# Reading an Antibody Interface on a Lysine-Rich Helical Site

One phenylalanine gives this site its character: an aromatic ring on a helix, with lysines for neighbours. A binder has to satisfy both greasy and positively charged surface here. The target is a transposase from Sulfurovum, possibly one domain of it, and the binder is an antibody Fv with a heavy chain (HC) and a light chain (LC).

Target sequence: MEKMTLKAYAIKHKMSMFNVVKLVKSGKVKSETVEEEGKNVVYVFEEADLELPAENDEAVNGEEKPAGLLKRVAALENEVALLRKEIKDLKKLL

Starting binder: VH: DVQLVESGGGLVQPGGSLRLSCTVSGITDSDYYITWVRQAPGKGLEYIGYILASGGTNYADSVKGRFTISKDTSKNTVYLQMNSLRAEDTAVYYCARADIYEFALDLWGQGTLVTVSS VL: DIQMTQSPSTLSASVGDRVTITCQSSQNDNNDVLVSWYQQKPGKAPKLLIYWEWMLESGVPSRFSGSGSGTEFTLTISSLQPDDFATYYCAGATEDLRVTFGQGTKLEIK

A model of the two together, with the target as the first chain:
């Protein structure tokens, strides 16, 4: 079982955070909520059969991997999901 | 800690324009975006629009075409440009920080009052 | 946009009471909403209490809890304290990050 954050799960599976949260709410993924430093943090678990995509980014020529790179990818995936929904909705009006 | 401070509220005539500012201290990453919410006197909360870290915007139908959200990253400031103001736009305007993880507004400014009156 | 219908509009209760506030979304298929709850006192900005229907925001007392099933969402205060008399709002967020607030519930001391 591989334990990961919701953001890591969203990046790995190319999903919006909205849809990852819906999976957790529905029980379709195994999850655990823990308190860390006064905050509730949700972790998800899955069978370990995939490599994390961030490993190649860490190898780029002395460039420091930004601590927020995974967060930036998750934010962009949310924006893409937003735009796709808007396009879908606009197509219904046409 | 992170703080949001709205400014630029005041009295304006119908059909007029006003620009509000939301100055953000301490926000340092793309996990957050800024949402504008207003509250007419004695009334509930109403979503106005947001601006993402990337600059993407979204607007409530009640203000689309009249209000524009923009930002100046060098000043850590988000703007709400309000045009063609109407009496029903009279409200306290809040800026709030939205978390892309929580889908919720976890930090709010204290608000600035906009009064649209003849 | 979705609509969030909140009830009751006013609730009178005493310190120590258990109170429940209800919010219902107009969005019936796929549970395409994430609900959060806010507390607002007169002259003050709202404060986030709960997100994801049940997740308690950091620093919020554990007497606050939330739940949701289908289109119905609840905020419960298990033992009402003097500091809890305020107006409460639910909010529904959709995948496009748009938000709709309920009309509010004023919780008053009996």
């Amino acid at each position: 079982m591989e334990k990961m954050t919701l953001k890591a799960y969203a990046i790995k599976h190319k999903m919006s955070m909205f849809n990852v949260v819906k999976l957790v709410k529905s029980g379709k993924v195994k999850s655990e909520t823990v308190e860390e430093e006064g905050k509730n943090v949700v972790y998800v678990f899955e069978e370990a059969d995939l490599e994390l995509p961030a490993e190649n980014d860490e190898a780029v020529n002395g460039e420091e991997k930004p601590a927020g790179l995974l967060k930036r990818v998750a934010a962009l995936e949310n924006e893409v999901a937003l735009l796709r929904k808007e396009i879908k909705d606009l197509k219904k009006l046409l | 800690d992170v703080q949001l401070v709205e400014s630029g509220g005041g009295l304006v005539q119908p059909g007029g324009s006003l620009r509000l500012s939301c100055t953000v201290s301490g926000i340092t990453d793309s996990d957050y975006y800024i949402t504008w919410v207003r509250q007419a006197p004695g009334k509930g909360l109403e979503y106005i629009g947001y601006i993402l870290a990337s600059g993407g915007t979204n607007y409530a139908d009640s203000v689309k075409g009249r209000f524009t959200i923009s930002k100046d990253t060098s000043k850590n400031t988000v703007y709400l440009q309000m045009n063609s103001l109407r009496a029903e736009d009279t409200a306290v305007y809040y800026c709030a920080r939205a978390d892309i993880y929580e889908f919720a507004l976890d930090l709010w400014g204290q608000g600035t009052l906009v009064t649209v009156s003849s | 946009d979705i609509q969030m219908t909140q009830s009751p509009s006013t609730l009178s209760a005493s310190v120590g009471d258990r109170v429940t506030i209800t919010c219902q979304s107009s969005q019936n298929d796929n549970n395409d909403v994430l609900v959060s709850w806010y507390q607002q006192k007169p002259g003050k900005a709202p404060k986030l209490l709960i997100y994801w229907e049940w997740m308690l925001e950091s620093g919020v007392p554990s007497r606050f809890s939330g739940s949701g099933s289908g289109t119905e969402f609840t905020l419960t205060i298990s033992s009402l304290q003097p500091d809890d008399f305020a107006t409460y709002y639910c909010a529904g967020a959709t995948e496009d990050l748009r938000v709709t607030f309920g009309q509010g519930t004023k919780l008053e001391i009996k």

Every structure and every outcome below is computed by a prediction model; no assay has measured any of it. Numbering runs sequentially along each chain, so it differs from antibody schemes.

The ring is the target's Phe18, with Met17, Val21, Lys22 and Lys25 close by. In the starting model, HC Phe103 and LC Leu34 pack against Phe18, HC Tyr101 covers Leu6, Lys7 and Met17, and LC Trp52 reaches Leu6, Val21 and Val42. HC Asp31 pairs with Lys7, and LC Glu53 with Lys25. This design is the first "current lead"; a variant replaces it only if predicted to bind better.

## LC L34R + LC E95A

Introducing LC L34R + LC E95A is predicted to lower binding to the target. Leu34, in CDR-L1, packs on Phe18, Val21 and Lys25. Glu95, in CDR-L3, hydrogen-bonds to Ser16 and Asn19 and also touches Phe18. The variant's pose is too uncertain to read new contacts from. A likely reason is charge: arginine arrives where the target already presents lysines. The two changes are not separated, and the current lead stays.

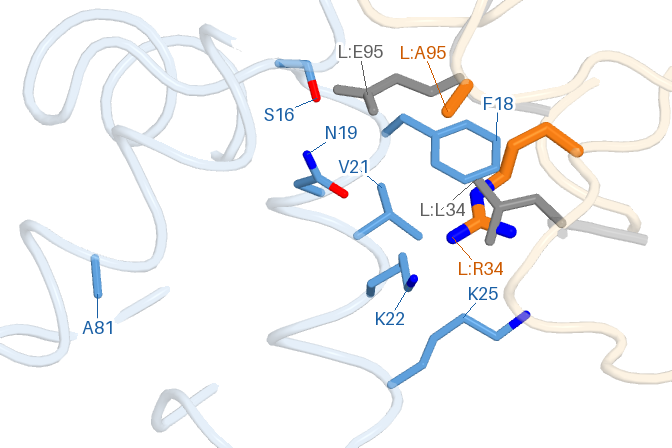
Close-up of LC L34R + LC E95A, old side chains gray, new ones orange and target residues blue, including Phe18, Asn19, Val21 and Lys25. Each close-up shows one of several predicted models, with close polar atoms joined by dashes; the text follows the consensus of the predictions, so the two can differ.

## LC N30D

Variant LC N30D: predicted affinity matches that of the current lead. Asn30 lies in CDR-L1 but has no lasting contact with the target, and neither does the aspartate that replaces it. A new charge that meets nothing probably has little to act on. The lead is unchanged.

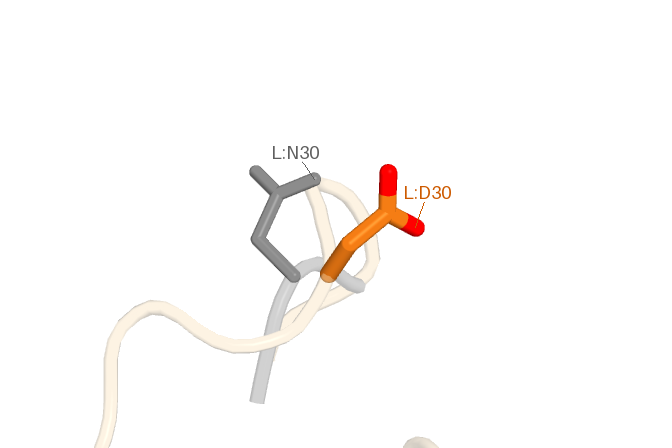
Close-up of LC N30D, where no target residue is close enough to be drawn.

## LC N31Y + LC L34F + LC D96V

LC N31Y + LC L34F + LC D96V: likely a poorer binder than the current lead. In the lead, Asn31 makes no steady contact, Leu34 packs on Phe18, Val21 and Lys25, and Asp96 in CDR-L3 only grazes Leu82 and Lys85. The model does not place the three new side chains reliably. The bulkier phenylalanine at 34 may fit badly, but the three changes arrive together and none can be singled out. The lead remains as it was.

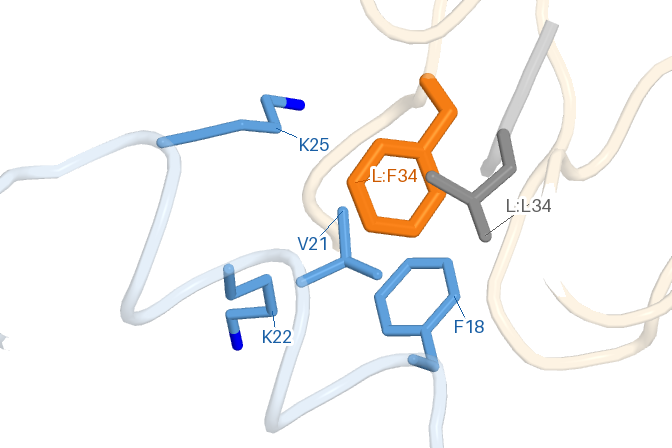
Close-up of LC L34F, one of this variant's changes, near target residues Phe18, Val21, Lys22 and Lys25.

## LC L97F

Benchmarked against the current lead, the LC L97F variant ranks equally for predicted binding. Leu97, in CDR-L3, packs on the target's Leu82, away from the Phe18 patch. Phenylalanine loses that contact and the pose moves, yet the prediction holds, so the Leu82 contact probably contributes little. The change is not carried forward.

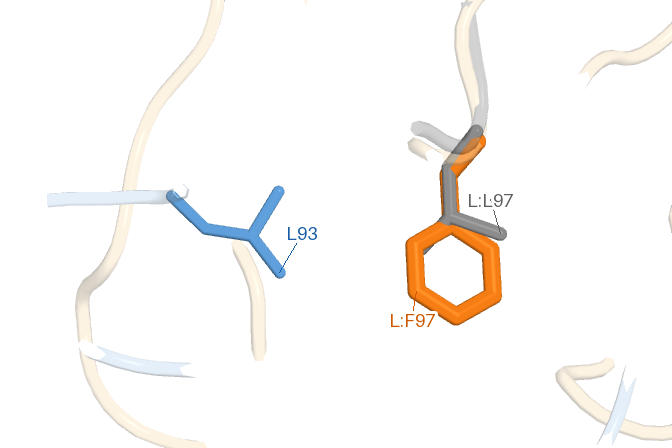
Close-up of LC L97F, the earlier binder laid onto the new pose, with target residue Leu93 drawn.

## HC F103L + LC L34I + LC W54D

Given HC F103L + LC L34I + LC W54D, the variant is expected to surpass the current lead in binding the target. HC residue 103, in CDR-H3, keeps Phe18 but trades Met17 for Val21. LC Ile34 still packs on Phe18 and Val21, now with Lys22 in place of Lys25. In CDR-L2, Trp54 merely packed on Lys25, whereas Asp54 forms a salt bridge with it.

Elsewhere, the backbone of LC Trp52 gains a hydrogen bond to Lys25, while LC Glu53 loses its salt bridge to that lysine and LC Glu95 its hydrogen bond to Ser16. Pairing an acid with Lys25 is a plausible source of the gain, though this variant cannot isolate it. All three changes enter the new lead.

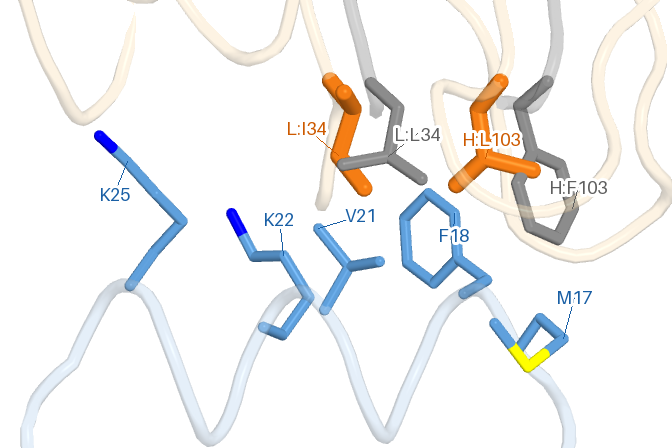
Close-up of LC L34I and HC F103L beside target residues Met17, Phe18, Val21, Lys22 and Lys25.

## LC D54T

With LC D54T, the overall complex seems more loosely bound in the model. Asp54 holds Lys25 through a salt bridge; threonine makes no steady contact. The pose shifts, and the hydrogen bond from Trp52's backbone to Lys25 disappears too. Threonine is polar but uncharged, so it cannot replace the ionic pairing, which probably matters here. Asp54 stays in the lead.

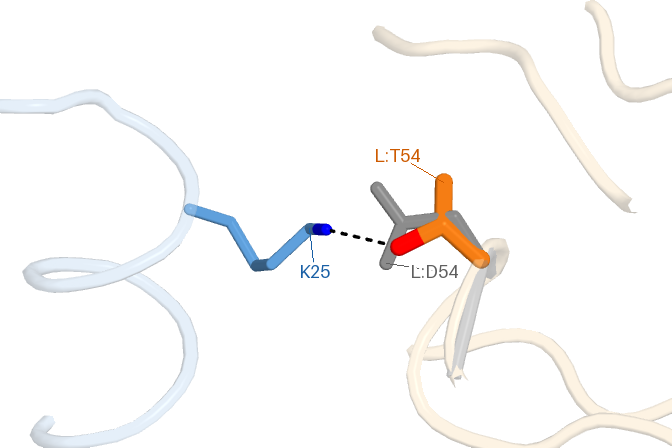
Close-up of LC D54T, the earlier binder laid onto the new pose, with target residue Lys25 drawn.

## LC N30D, on the new lead

Introducing LC N30D into this updated background is predicted to leave binding to the target intact. Asn30 has no steady contact here either, and Asp30 finds none. The position still appears to lie outside the working interface, and the lead keeps its asparagine.

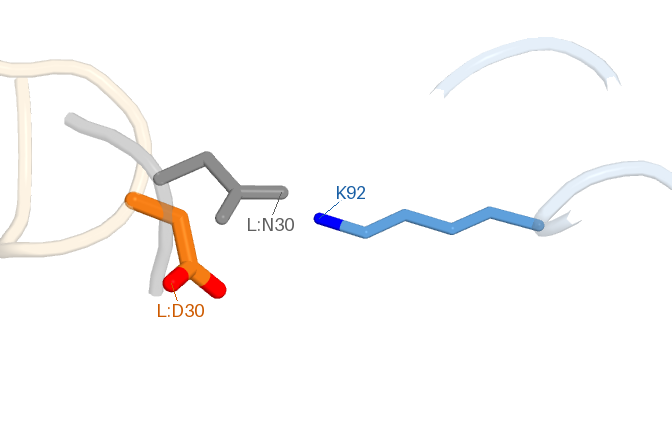
Close-up of LC N30D in the updated lead, with target residue Lys92 drawn.

## LC A93T

Variant LC A93T: predicted affinity increases relative to the current lead. Ala93, in CDR-L3, sits at the edge of Phe18, touching it only lightly, and Thr93 does the same. The pose shifts, but the listed contacts do not explain the gain. Thr93 joins the lead.

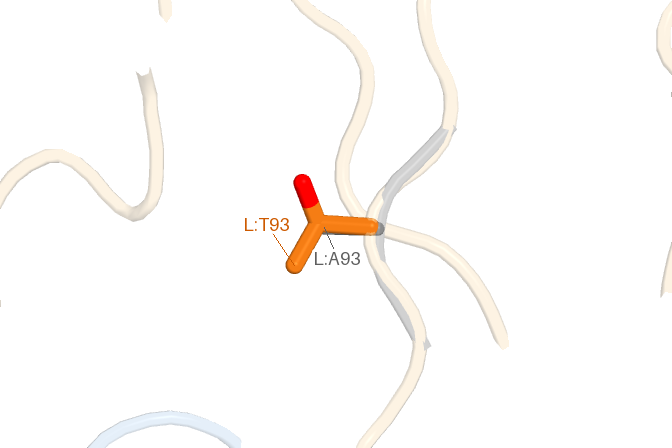
Close-up of LC A93T, the earlier binder laid onto the new pose, with no target residue close enough to be drawn.

## HC S30V + LC T93S

HC S30V + LC T93S: likely a poorer binder than the current lead. HC Ser30, in CDR-H1, has no steady contact, and valine gains only a faint touch on Lys7. LC Ser93 keeps the same light brush with Phe18 that Thr93 had. A greasy side chain offers little to a lysine's charge, but the contacts hardly account for the drop, and the two changes are not separated. Ser30 and Thr93 remain.

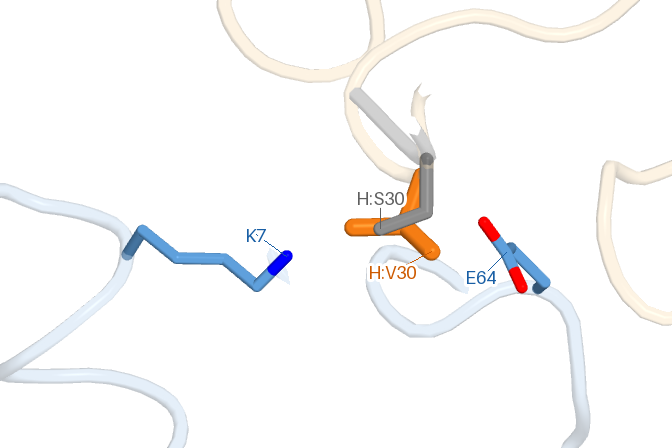
Close-up of HC S30V, the earlier binder laid onto the new pose, with target residues Lys7 and Glu64 drawn.

## HC Y32Q

Benchmarked against the current lead, the HC Y32Q variant ranks equally for predicted binding. Tyr32, in CDR-H1, has no steady target contact, and neither does glutamine. The pose shifts without a predicted cost, which suggests that this side chain does little at the interface. Tyr32 is retained.

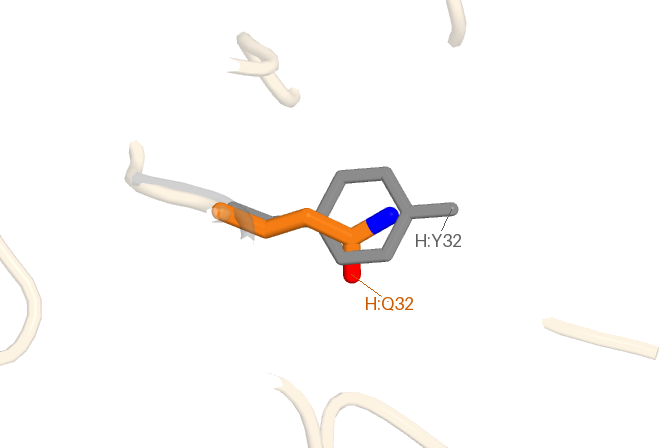
Close-up of HC Y32Q, the earlier binder laid onto the new pose, with no target residue close enough to be drawn.

## HC L103M

Given HC L103M, the variant is expected to equal the current lead in binding the target. Leu103 packs on Phe18 and Val21; Met103 packs on Met17 and Phe18. The pose shifts, and HC Asp99 gains a salt bridge with Lys39. One flexible, greasy side chain replaces another of similar size, which may be why little changes. Leu103 stays.

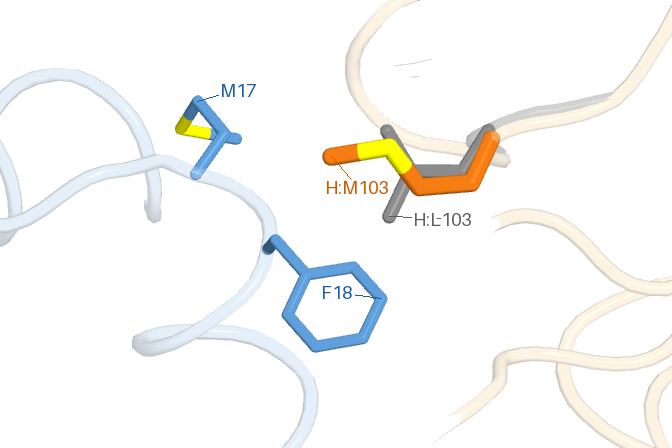
Close-up of HC L103M, the earlier binder laid onto the new pose, beside target residues Met17 and Phe18.

## HC I100T

With HC I100T, the overall complex seems more tightly bound in the model. Ile100, in CDR-H3, packs on Met17, while Thr100 scarcely meets it. As the pose shifts, HC Tyr101 gains a side-chain hydrogen bond to the backbone of Val42 but no longer packs on Lys7. HC Leu103 gives up Val21, and LC Trp52 gives up its packing on Lys25. The new hydrogen bond may help, though the losses leave the gain only partly explained. Thr100 enters the lead.

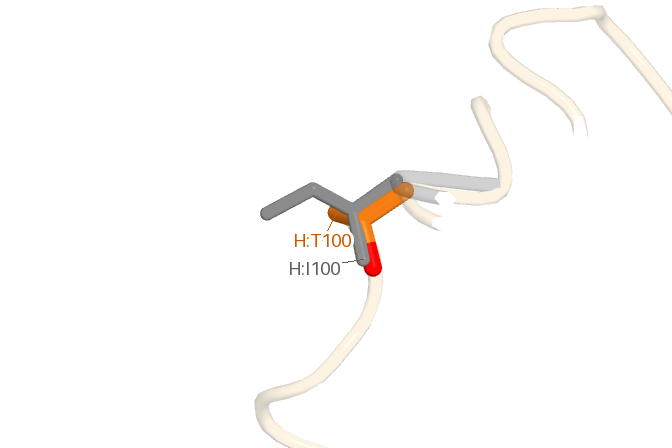
Close-up of HC I100T, the earlier binder laid onto the new pose, with no target residue close enough to be drawn.

## HC Y101I + LC I34W

Introducing HC Y101I + LC I34W is predicted to lower binding to the target by a wide margin. HC Tyr101 packs on Leu6 and Met17 and hydrogen-bonds to Val42's backbone; LC Ile34 packs on Phe18, Val21 and Lys22. The variant's placement is too uncertain to show what replaces these contacts. Isoleucine has no hydroxyl with which to keep tyrosine's hydrogen bond, a likely part of the loss, but tryptophan at 34 may share the blame. Neither change is kept.

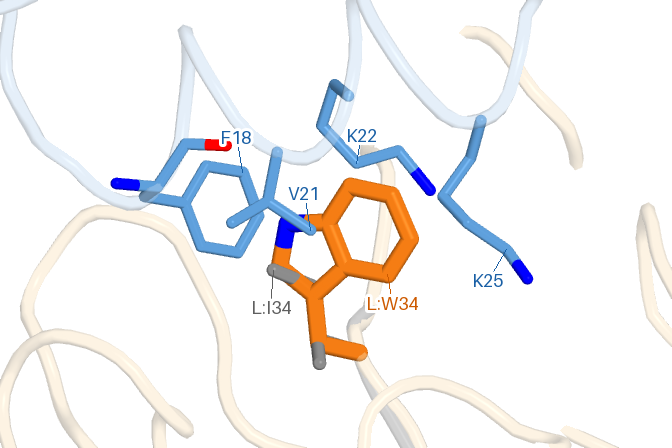
Close-up of LC I34W, the variant laid onto the earlier design's pose, near target residues Phe18, Val21, Lys22 and Lys25.

## HC L103F + LC I34L

Variant HC L103F + LC I34L: predicted affinity increases relative to the current lead. Both positions return to their starting residues, now alongside Asp54, Thr93 and Thr100. HC Leu103 packs only on Phe18, whereas Phe103 covers Met17, Phe18 and Val21. LC Leu34 keeps Ile34's contacts with Phe18, Val21 and Lys22.

LC Trp52 packs on Lys25 again, and the side chain of LC Ser58 hydrogen-bonds to Gly38's backbone. The larger aromatic surface at HC 103 probably helps, although the pair is untested apart. Both changes are carried forward.

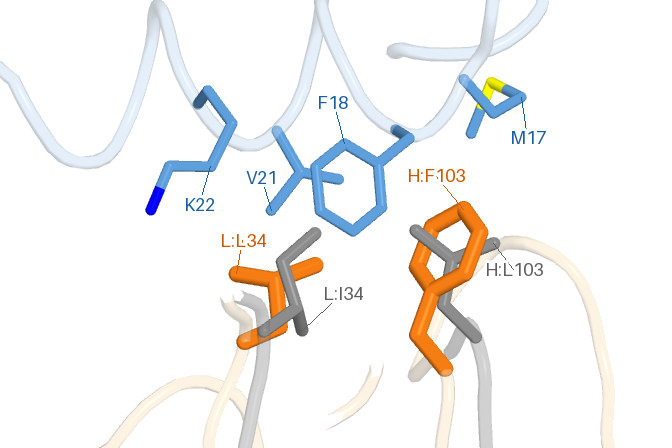
Close-up of LC I34L and HC L103F beside target residues Met17, Phe18, Val21 and Lys22.

## LC D32F + LC L34K

LC D32F + LC L34K: likely a far poorer binder than the current lead. Asp32, in CDR-L1, only skims Phe18, while Leu34 packs on Phe18, Val21 and Lys22. The new side chains have no dependable placement. Lysine at 34 would put positive charge beside the target's own lysines, a probable handicap, though the loss of Asp32 could contribute. The lead is unchanged.

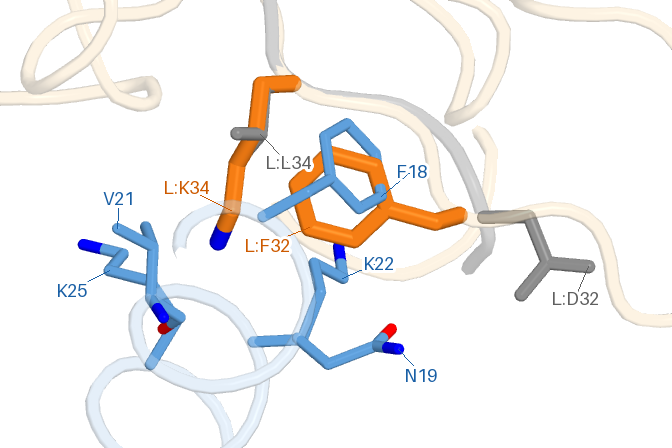
Close-up of LC L34K and LC D32F, the variant laid onto the earlier design's pose, near target residues Phe18, Asn19, Val21, Lys22 and Lys25.

## LC D54F

Benchmarked against the current lead, the LC D54F variant ranks far lower for predicted binding. Phe54 packs on Lys25 where Asp54 formed a salt bridge. Trp52 loses both its packing on Lys25 and its backbone hydrogen bond to it. In exchange, LC Asp32 pairs with Lys22, LC Glu53 pairs with Lys25, and LC Leu34 packs on Lys25. An uncharged ring cannot pair ionically with lysine, but given these gains, that explains the size of the drop only in part. Asp54 stays.

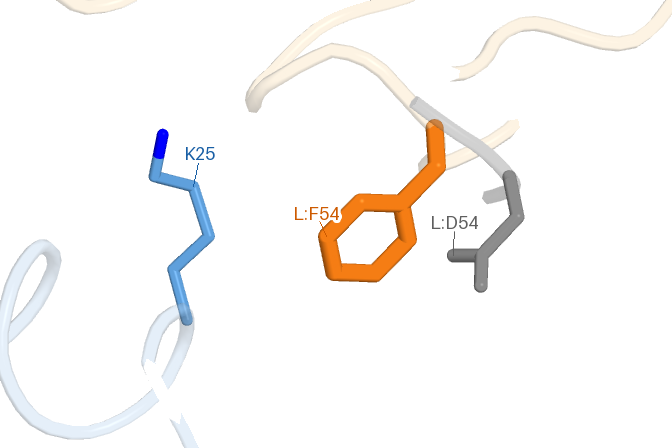
Close-up of LC D54F beside target residue Lys25.

## LC L34F

Given LC L34F, the variant is expected to fall far short of the current lead in binding the target. Leu34 and Phe34 pack on the same residues, Phe18, Val21 and Lys22, so the contacts do not show why. The ring's extra bulk may fit poorly in this spot. Leu34 is retained.

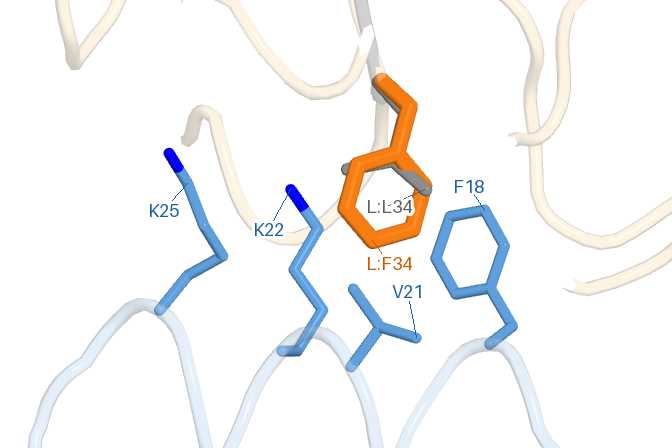
Close-up of LC L34F, the earlier binder laid onto the new pose, near target residues Phe18, Val21, Lys22 and Lys25.

## The final design

The best design overall is the lead established by HC L103F + LC I34L. It differs from the starting binder by HC I100T, LC W54D and LC A93T, and is predicted to bind far better.

Final binder: VH: DVQLVESGGGLVQPGGSLRLSCTVSGITDSDYYITWVRQAPGKGLEYIGYILASGGTNYADSVKGRFTISKDTSKNTVYLQMNSLRAEDTAVYYCARADTYEFALDLWGQGTLVTVSS VL: DIQMTQSPSTLSASVGDRVTITCQSSQNDNNDVLVSWYQQKPGKAPKLLIYWEDMLESGVPSRFSGSGSGTEFTLTISSLQPDDFATYYCAGTTEDLRVTFGQGTKLEIK

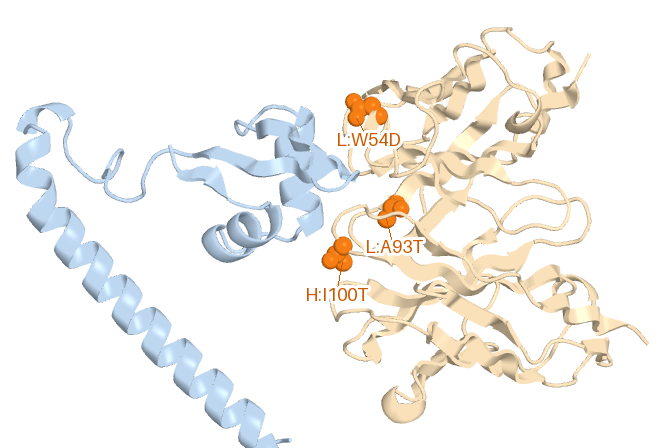
The whole final complex, target pale blue and binder pale orange, with the side chains that differ from the start shown as orange spheres.

## What this target wants from a binder

The predictions favor a greasy core around Phe18, framed by acids that answer the lysines. At LC 34, they favor a mid-sized aliphatic side chain: leucine and isoleucine both appear in leads, phenylalanine alone is predicted to be much worse, and the variants carrying arginine, lysine or tryptophan all fall, though each has a partner change. At HC 103, phenylalanine, leucine and methionine all reach Phe18; phenylalanine covers the most in the final model, but its advantage is not isolated.

LC 54 wants an acid for Lys25. Replacing aspartate with threonine or phenylalanine, each tested alone, is predicted to weaken binding. HC Tyr101 appears valuable for packing on Leu6 and hydrogen-bonding to Val42's backbone, with the caution that its only replacement came with another change. HC Asp31, paired with Lys7, and LC Trp52, spanning Leu6, Val21, Lys25 and Val42, also support the final interface, but neither was varied.

Threonine is favored at HC 100 and LC 93, for reasons the contacts leave partly or wholly open. LC Asn30 and HC Tyr32 tolerate the changes tried. Above all, the predictions advise against adding positive charge beside Lys22 and Lys25, crowding LC 34 with a ring, or giving up the acid that meets Lys25.